# Fitting a nanobody to the helix and strand of an ABM domain

A methionine sat in the middle of this site on an ABM domain-containing protein, on a strand with charged residues to either side and a helix nearby. The binder was a 126-residue nanobody. Every structure here was computed, and every effect on binding was a call made from a predicted interface, with nothing measured.

Target sequence: MAEHYASGVWQVKLGNDDEFVERWKEFLQWSRENYPAMVVAKLLRDSGTAGHYISFSEWTDEASRNAWKQQPEFKARIGACVALCEDMRGADYELAATV

Starting nanobody: QVQLQESGGGLVQPGGSLRLSCAASGFDINDHMMYWVRQAPEKGLEWVSTILSFYGLTYYKDSVKGRFTVSRDNAKNTLYLQMNSLKPEDAAQYYCAKRNDIGRGRGVSDLSSLYRGQGTQVTVSS

Co-folded model of the target and the binder:
Amino acid sequence: MAEHYASGVWQVKLGNDDEFVERWKEFLQWSRENYPAMVVAKLLRDSGTAGHYISFSEWTDEASRNAWKQQPEFKARIGACVALCEDMRGADYELAATV
Amino acid sequence: QVQLQESGGGLVQPGGSLRLSCAASGFDINDHMMYWVRQAPEKGLEWVSTILSFYGLTYYKDSVKGRFTVSRDNAKNTLYLQMNSLKPEDAAQYYCAKRNDIGRGRGVSDLSSLYRGQGTQVTVSS
């Protein structure tokens, strides 16, 4: 069961939206290819606020999520995304409920 | 109310070290990307380093890599810049900074739009 999550809130610089989406896709494609415990990854565009995005990934185990964040490739790839942003906030979550 | 208060600047010889501090209030520094930027006389603002919200990953301007280390103490809500092997080119007013935009709108992306404290002066002289 996927009970663990990693998330991000992103404020993308004016003019960078298309490139940001591509860098995020590359980052998460690498992530899923190398970490099968990441079973879902989504990037959501805020329909009311330009440049604002939220993302999350679902993980089957906490140890794999933590190992993912320790990789040099993680630093490089999230850095490529952050470089296109005015601000970014990350957090980890645990599943509280499902329906 | 958001406030940033830089301190720890001073006069140092080339090769010396300083540790800058940035006390934050009105927000949690762990929730934001935080920056160090600097400005030398008659120069524009220059990016020095970034520390990511939550993850704590750090990024540096090439000319300071290996000499400067950004860090934070979340319990004290304080950002630090450890500066080693200082050079005359590092002399500047140093600011800690963040975006004042709370994720609702699209802001201007240049450094001058960052919210900064008053800064702290670093002077490097023989």
């Amino acid at each position: 069961m996927a009970e663990h999550y990693a998330s991000g809130v992103w404020q993308v610089k004016l003019g960078n939206d298309d490139e940001f989406v591509e860098r995020w896709k590359e980052f998460l494609q690498w992530s899923r290819e190398n970490y099968p415990a990441m079973v879902v990854a989504k990037l959501l565009r805020d329909s009311g606020t330009a440049g604002h995005y939220i993302s999350f990934s679902e993980w089957t185990d906490e140890a794999s999520r933590n190992a993912w964040k320790q990789q040099p490739e993680f630093k490089a790839r999230i850095g490529a995304c952050v470089a296109l942003c005015e601000d970014m906030r990350g957090a980890d979550y645990e599943l509280a409920a499902t329906v | 109310q958001v406030q940033l208060q830089e301190s720890g600047g001073g006069l140092v010889q080339p090769g010396g070290s300083l540790r800058l501090s940035c006390a934050a209030s009105g927000f949690d520094i762990n929730d934001h990307m935080m920056y160090w930027v600097r400005q030398a006389p008659e120069k524009g603002l220059e990016w020095v380093s970034t520390i990511l919200s939550f993850y704590g990953l750090t990024y540096y301007k090439d000319s300071v890599k290996g000499r400067f280390t950004v860090s934070r103490d979340n319990a004290k809500n304080t950002l630090y810049l450890q500066m080693n092997s200082l050079k005359p080119e590092d002399a500047a007013q140093y600011y800690c900074a963040k975006r004042n935009d709370i994720g609702r709108g699209r802001g201007v992306s240049d450094l001058s739009s960052l919210y900064r404290g008053q800064g702290t002066q670093v002077t490097v002289s023989s």

Numbering runs sequentially along each chain, with no antibody scheme applied. The methionine was target M88, in a strand spanning E86 to A91, and the helix carried F74, K75, I78, G79, V82 and A83. Of the nanobody's binding loops, CDR1 met the strand, CDR2 bridged strand and helix, and CDR3 reached the strand's acidic end and a nearby loop. Each mutant was made from the baseline, the best design up to that point, and compared with it.

## Along the strand and its neighbouring loop

H32M replaced a CDR1 histidine that hydrogen-bonded to target R89. The takeaway was that predicted binding deteriorated. The mutant had no reliable pose, perhaps because methionine could not supply that polar contact.

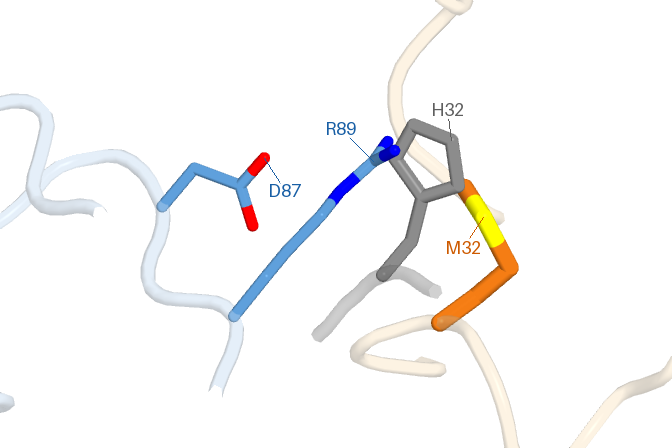
H32M beside target D87 and R89, with the old side chain gray, the new one orange and target residues blue. Dashes in these pictures mark polar contacts in a single prediction; a bond that most other predictions lack is treated as absent in the text.

S53Q lengthened a CDR2 serine that lay against target R89 and hydrogen-bonded to the backbone of M88 and G90. This mutant was a worse predicted binder than the baseline. Its placement was uncertain, and glutamine may have been too long to sit so close to the strand.

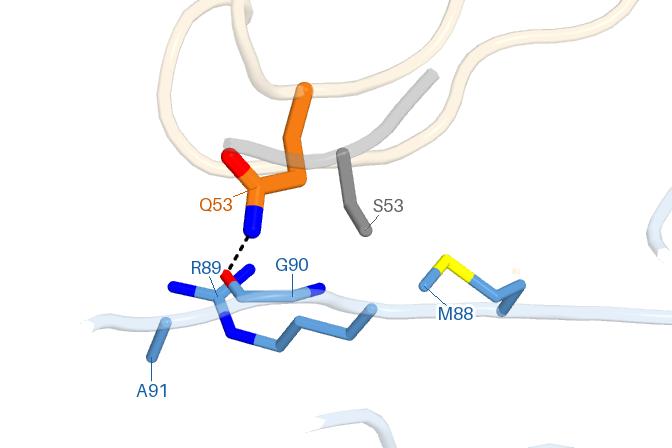
S53Q with target M88, R89, G90 and A91.

S109Y put a ring on a CDR3 position where serine touched target loop residue K13. With it built in, the nanobody was expected to be a looser partner. No dependable arrangement emerged, possibly for lack of room, and the starting design remained the baseline.

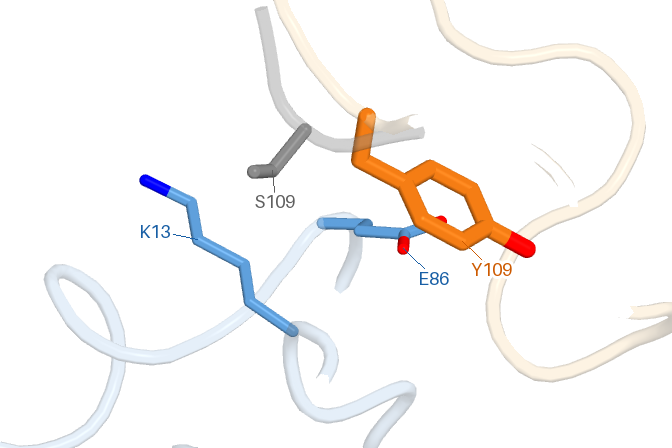
S109Y laid onto the earlier design's pose, with target K13 and E86.

## CDR2 between helix and strand

G56D added an acidic side chain where a CDR2 glycine had made no lasting contact with the target. The predicted call was enhanced binding, and G56D was carried forward. The aspartate formed a salt bridge with target K75, along with a backbone hydrogen bond, and this charge pairing probably anchored the loop to the helix. Binder L57 also gained target G79 and V82, while binder S53 and F54 gave up some of their hold on the strand.

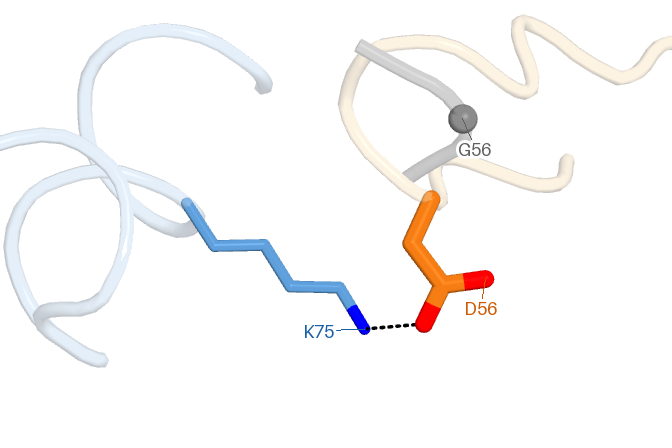
G56D with target K75.

L57W enlarged the neighbouring leucine, which rested on target K75, G79 and V82. Here predicted binding deteriorated sharply. The mutant could not be placed with confidence, and a likely explanation is that tryptophan was too bulky for a loop lying so close to the helix.

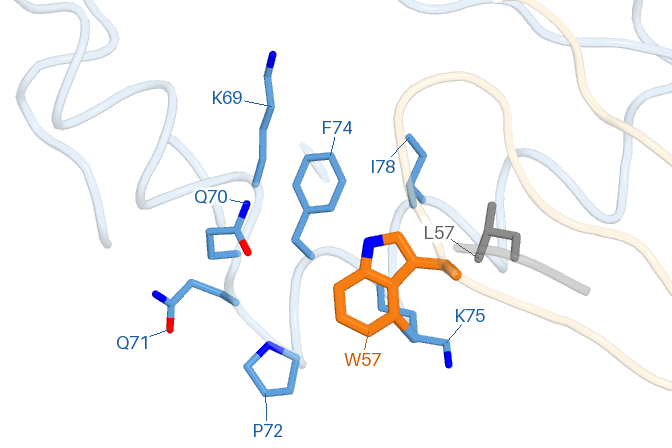
L57W with target residues including P72, F74, K75 and I78.

F54Q exchanged a CDR2 phenylalanine lying against target G90 for a polar amide. The mutant was modelled as a better binder than the baseline, so F54Q joined G56D. Glutamine kept the contact with G90 and added a hydrogen bond to its backbone. Glycine offers little but backbone, which plausibly made an amide a better match than a nonpolar ring.

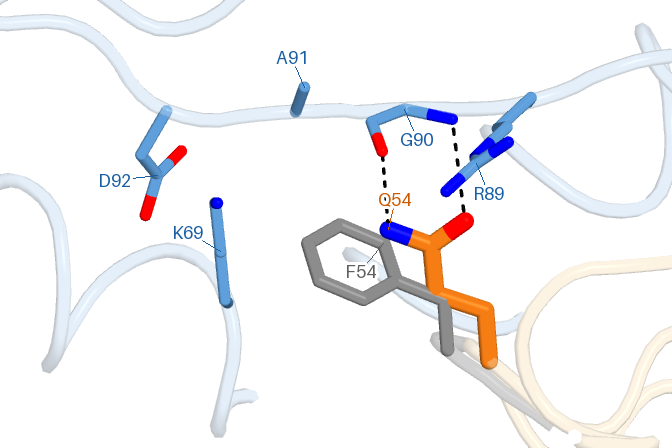
F54Q with target K69, R89, G90, A91 and D92.

L57V shortened the leucine that spanned target K75, G79 and V82. By prediction, this made the nanobody a looser partner. Valine reached only G79, and new hydrogen bonds elsewhere, to target D87 and A83, apparently did not make up for the reduced coverage of the helix.

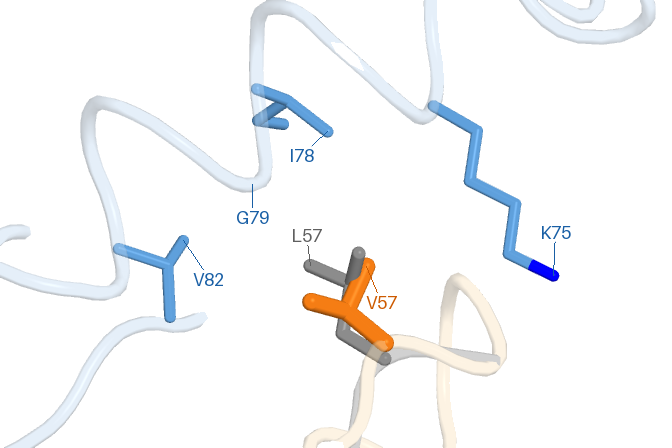
L57V with target K75, I78, G79 and V82.

## The charged residues of the strand

R99Q removed the charge from a CDR3 arginine that lay against target E86 and D87 and formed a salt bridge with E86. The predicted call was essentially no change, and the baseline stayed. Glutamine touched only D87, while binder D31 and G107 gained backbone hydrogen bonds to target R89 and E86, respectively. Either the salt bridge was worth little, it seemed, or those bonds offset its loss.

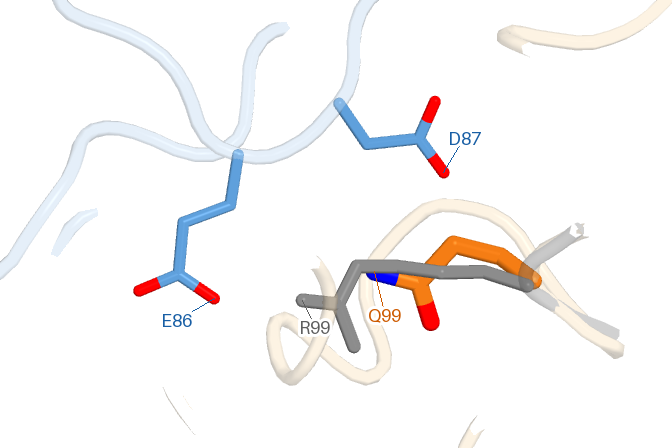
R99Q with target E86 and D87.

R99Y swapped the same arginine, beside the same acidic pair, for an aromatic ring. The takeaway was improved predicted binding, and the baseline became G56D/F54Q/R99Y. Tyrosine covered both E86 and D87 without a salt bridge, while binder M33 regained target M88 and binder V108 met target L14. Taken with the glutamine result, this suggested that covering the surface mattered more here than matching its charge.

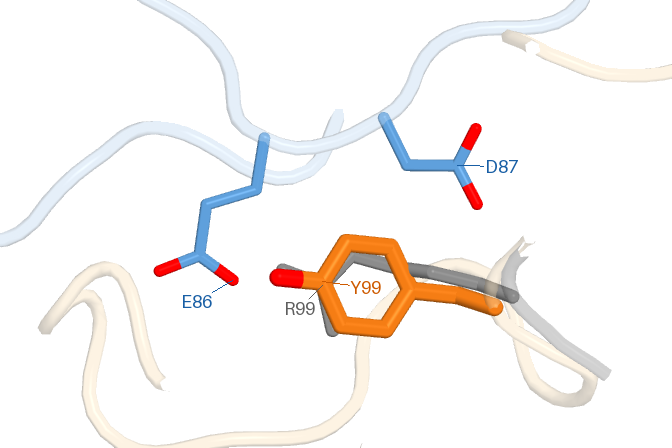
R99Y with target E86 and D87.

D31N neutralized a CDR1 aspartate that only grazed target R89. The mutant was computed to bind about as well as the baseline and was not kept. Asparagine made a backbone hydrogen bond with R89, and binder H32 and S109 gained hydrogen bonds too. However, binder M33 and V108 slipped off target M88 and L14, so polar gains may have balanced nonpolar losses.

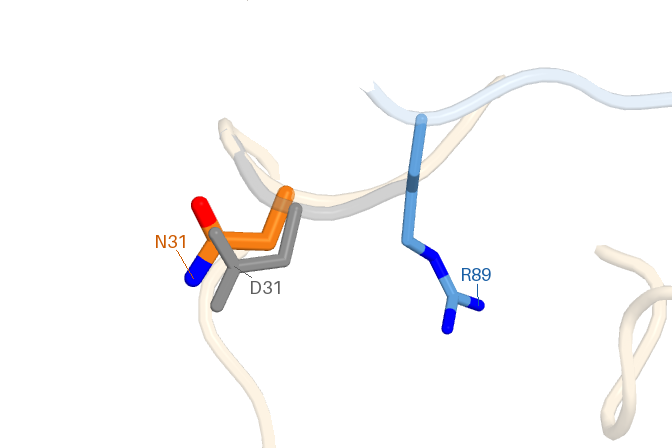
D31N with target R89.

## The helix face

Y55V trimmed a CDR2 tyrosine that nestled among target F74, I78 and M88, where helix met strand. With valine there, the nanobody was predicted to be a far looser partner. No trustworthy pose was found. Valine is hydrophobic, but it probably lacked the reach to span this patch.

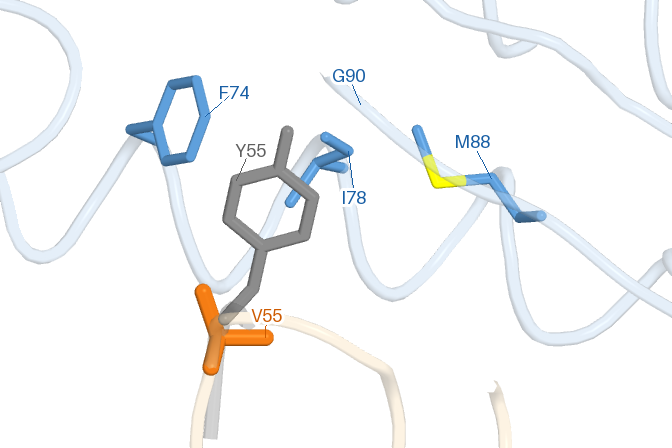
Y55V laid onto the earlier design's pose, with target F74, I78, M88 and G90.

L57A cut the leucine on target K75, G79 and V82 down to a methyl group. The predicted call was greatly reduced binding. Alanine held no stable contact, and neighbouring binder D56 lost its backbone hydrogen bond to K75. Alongside tryptophan and valine, this pointed to a narrow size preference that leucine met.

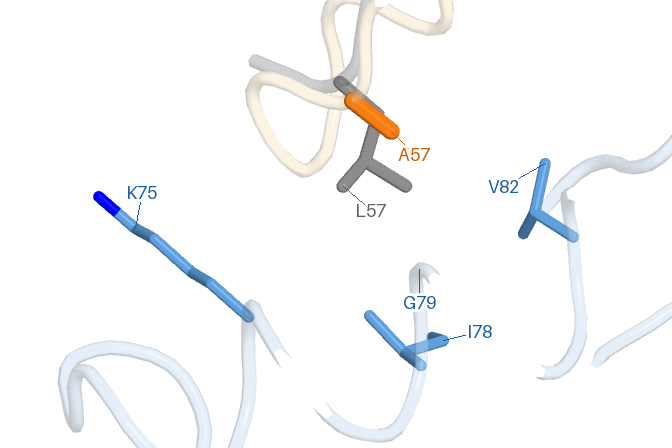
L57A with target K75, I78, G79 and V82.

D56Y replaced the aspartate paired with target K75 by an uncharged ring. Predicted binding fell steeply. Tyrosine found no steady partner, both the salt bridge and the hydrogen bond disappeared, and binder L52 and Y55 came away from target M88. Since neither glycine nor tyrosine engaged K75, the negative charge was probably what counted.

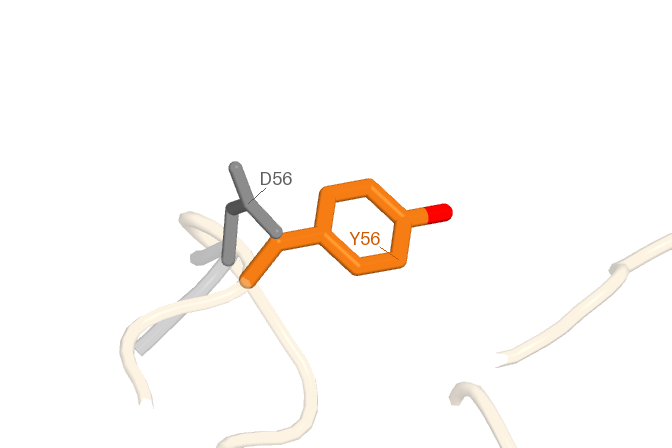
D56Y, with the old binder laid onto the new pose.

## Around M88 and out to the rim

M33G removed a CDR1 side chain that stretched across target V82, E86, D87 and M88. This mutant was a far worse predicted binder than the baseline, with no well-defined pose. Glycine likely left a gap in the middle of the interface and may also have loosened the loop.

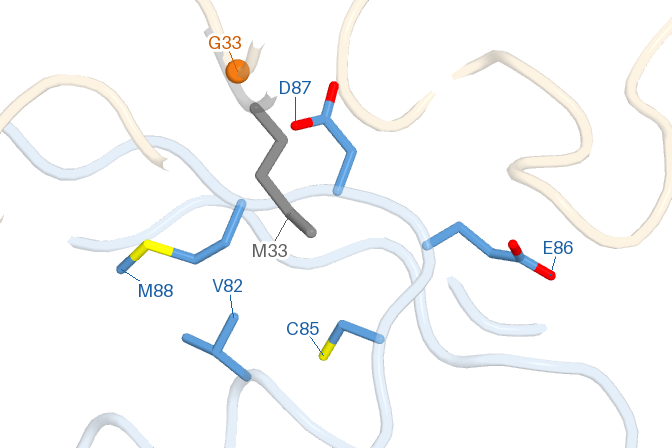
M33G with target V82, C85, E86, D87 and M88.

G107A added a methyl group to a CDR3 glycine that just brushed target L14 and E86. The nanobody was expected to be much the same partner as before, and the mutation was left behind. Alanine made no persistent contact, and binder V108 lost its touch on L14 at little apparent cost, as might suit a position on the rim.

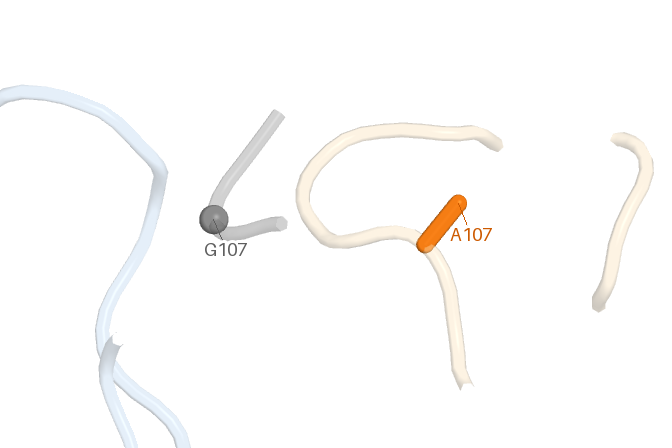
G107A, with the old binder laid onto the new pose.

Y55D put a short acid in place of the tyrosine on target F74, I78 and M88. The computed call was a large drop in binding. The mutant's position on the target was unresolved. A carboxylate is costly to pull out of water, and these nonpolar residues presumably offered it little in return.

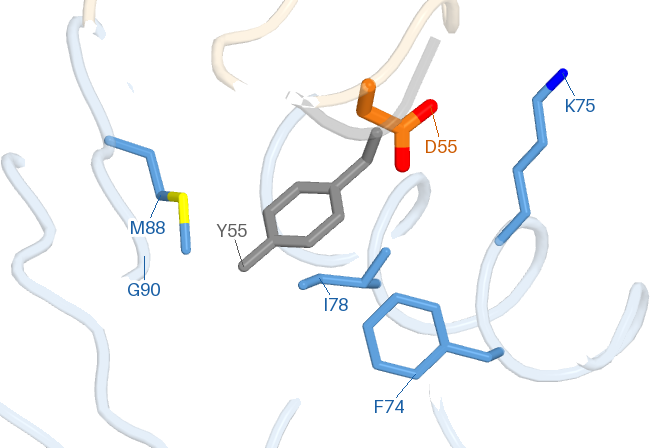
Y55D laid onto the earlier design's pose, with target F74, K75, I78, M88 and G90.

Y55E replaced that tyrosine with a longer acid, facing the same patch. Predicted binding again deteriorated badly, and no convincing pose emerged. With valine and both acids faring poorly, the simplest reading was that the patch favored the broad surface of a ring.

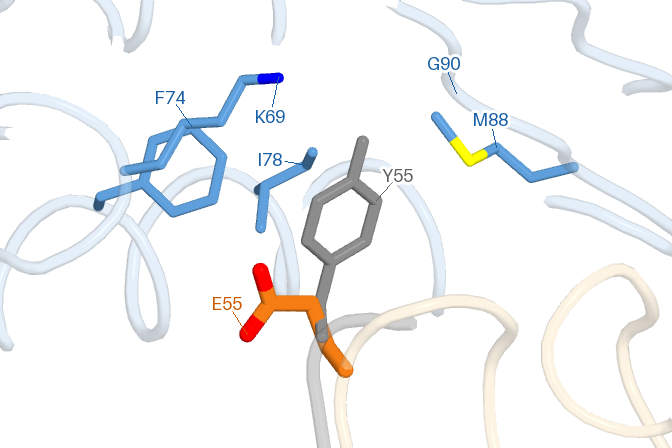
Y55E laid onto the earlier design's pose, with target K69, F74, I78, M88 and G90.

## The interface as a whole

The best design was F54Q/G56D/R99Y, which was predicted to bind far better than the starting nanobody.

Its sequence: QVQLQESGGGLVQPGGSLRLSCAASGFDINDHMMYWVRQAPEKGLEWVSTILSQYDLTYYKDSVKGRFTVSRDNAKNTLYLQMNSLKPEDAAQYYCAKYNDIGRGRGVSDLSSLYRGQGTQVTVSS

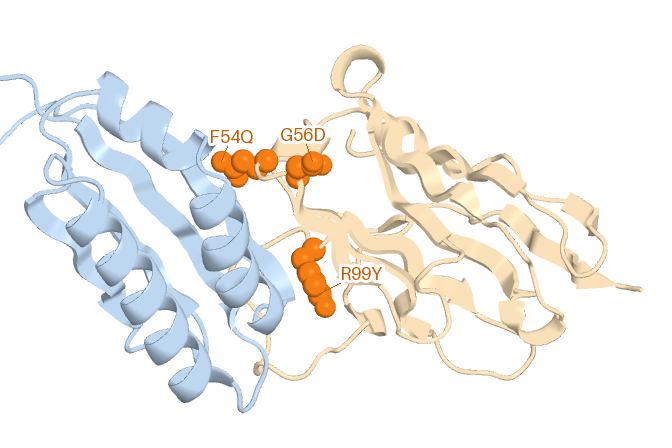
The whole final complex, with the target pale blue, the binder pale orange and the side chains of F54Q/G56D/R99Y as orange spheres.

The predictions favored a binder with a closely fitted nonpolar core: Y55 against target F74, I78 and M88, L57 along the helix at G79, and M33 reaching from target V82 to the strand. Around that core, they preferred an acid at binder position 56 for target K75, an amide at 54 for the backbone of target G90, and a tyrosine at 99 over target E86 and D87. An opposite charge was therefore favored at the lysine but appeared dispensable at the acidic pair.

Binder positions 31 and 107 tolerated the small mutations tried. Elsewhere in the binder, the predictions favored keeping H32 and the small serines at 53 and 109. Above all, they argued against stripping the side chain from 33, putting a small or acidic residue at 55, trading the acid at 56 for a ring, or straying from leucine's size at 57.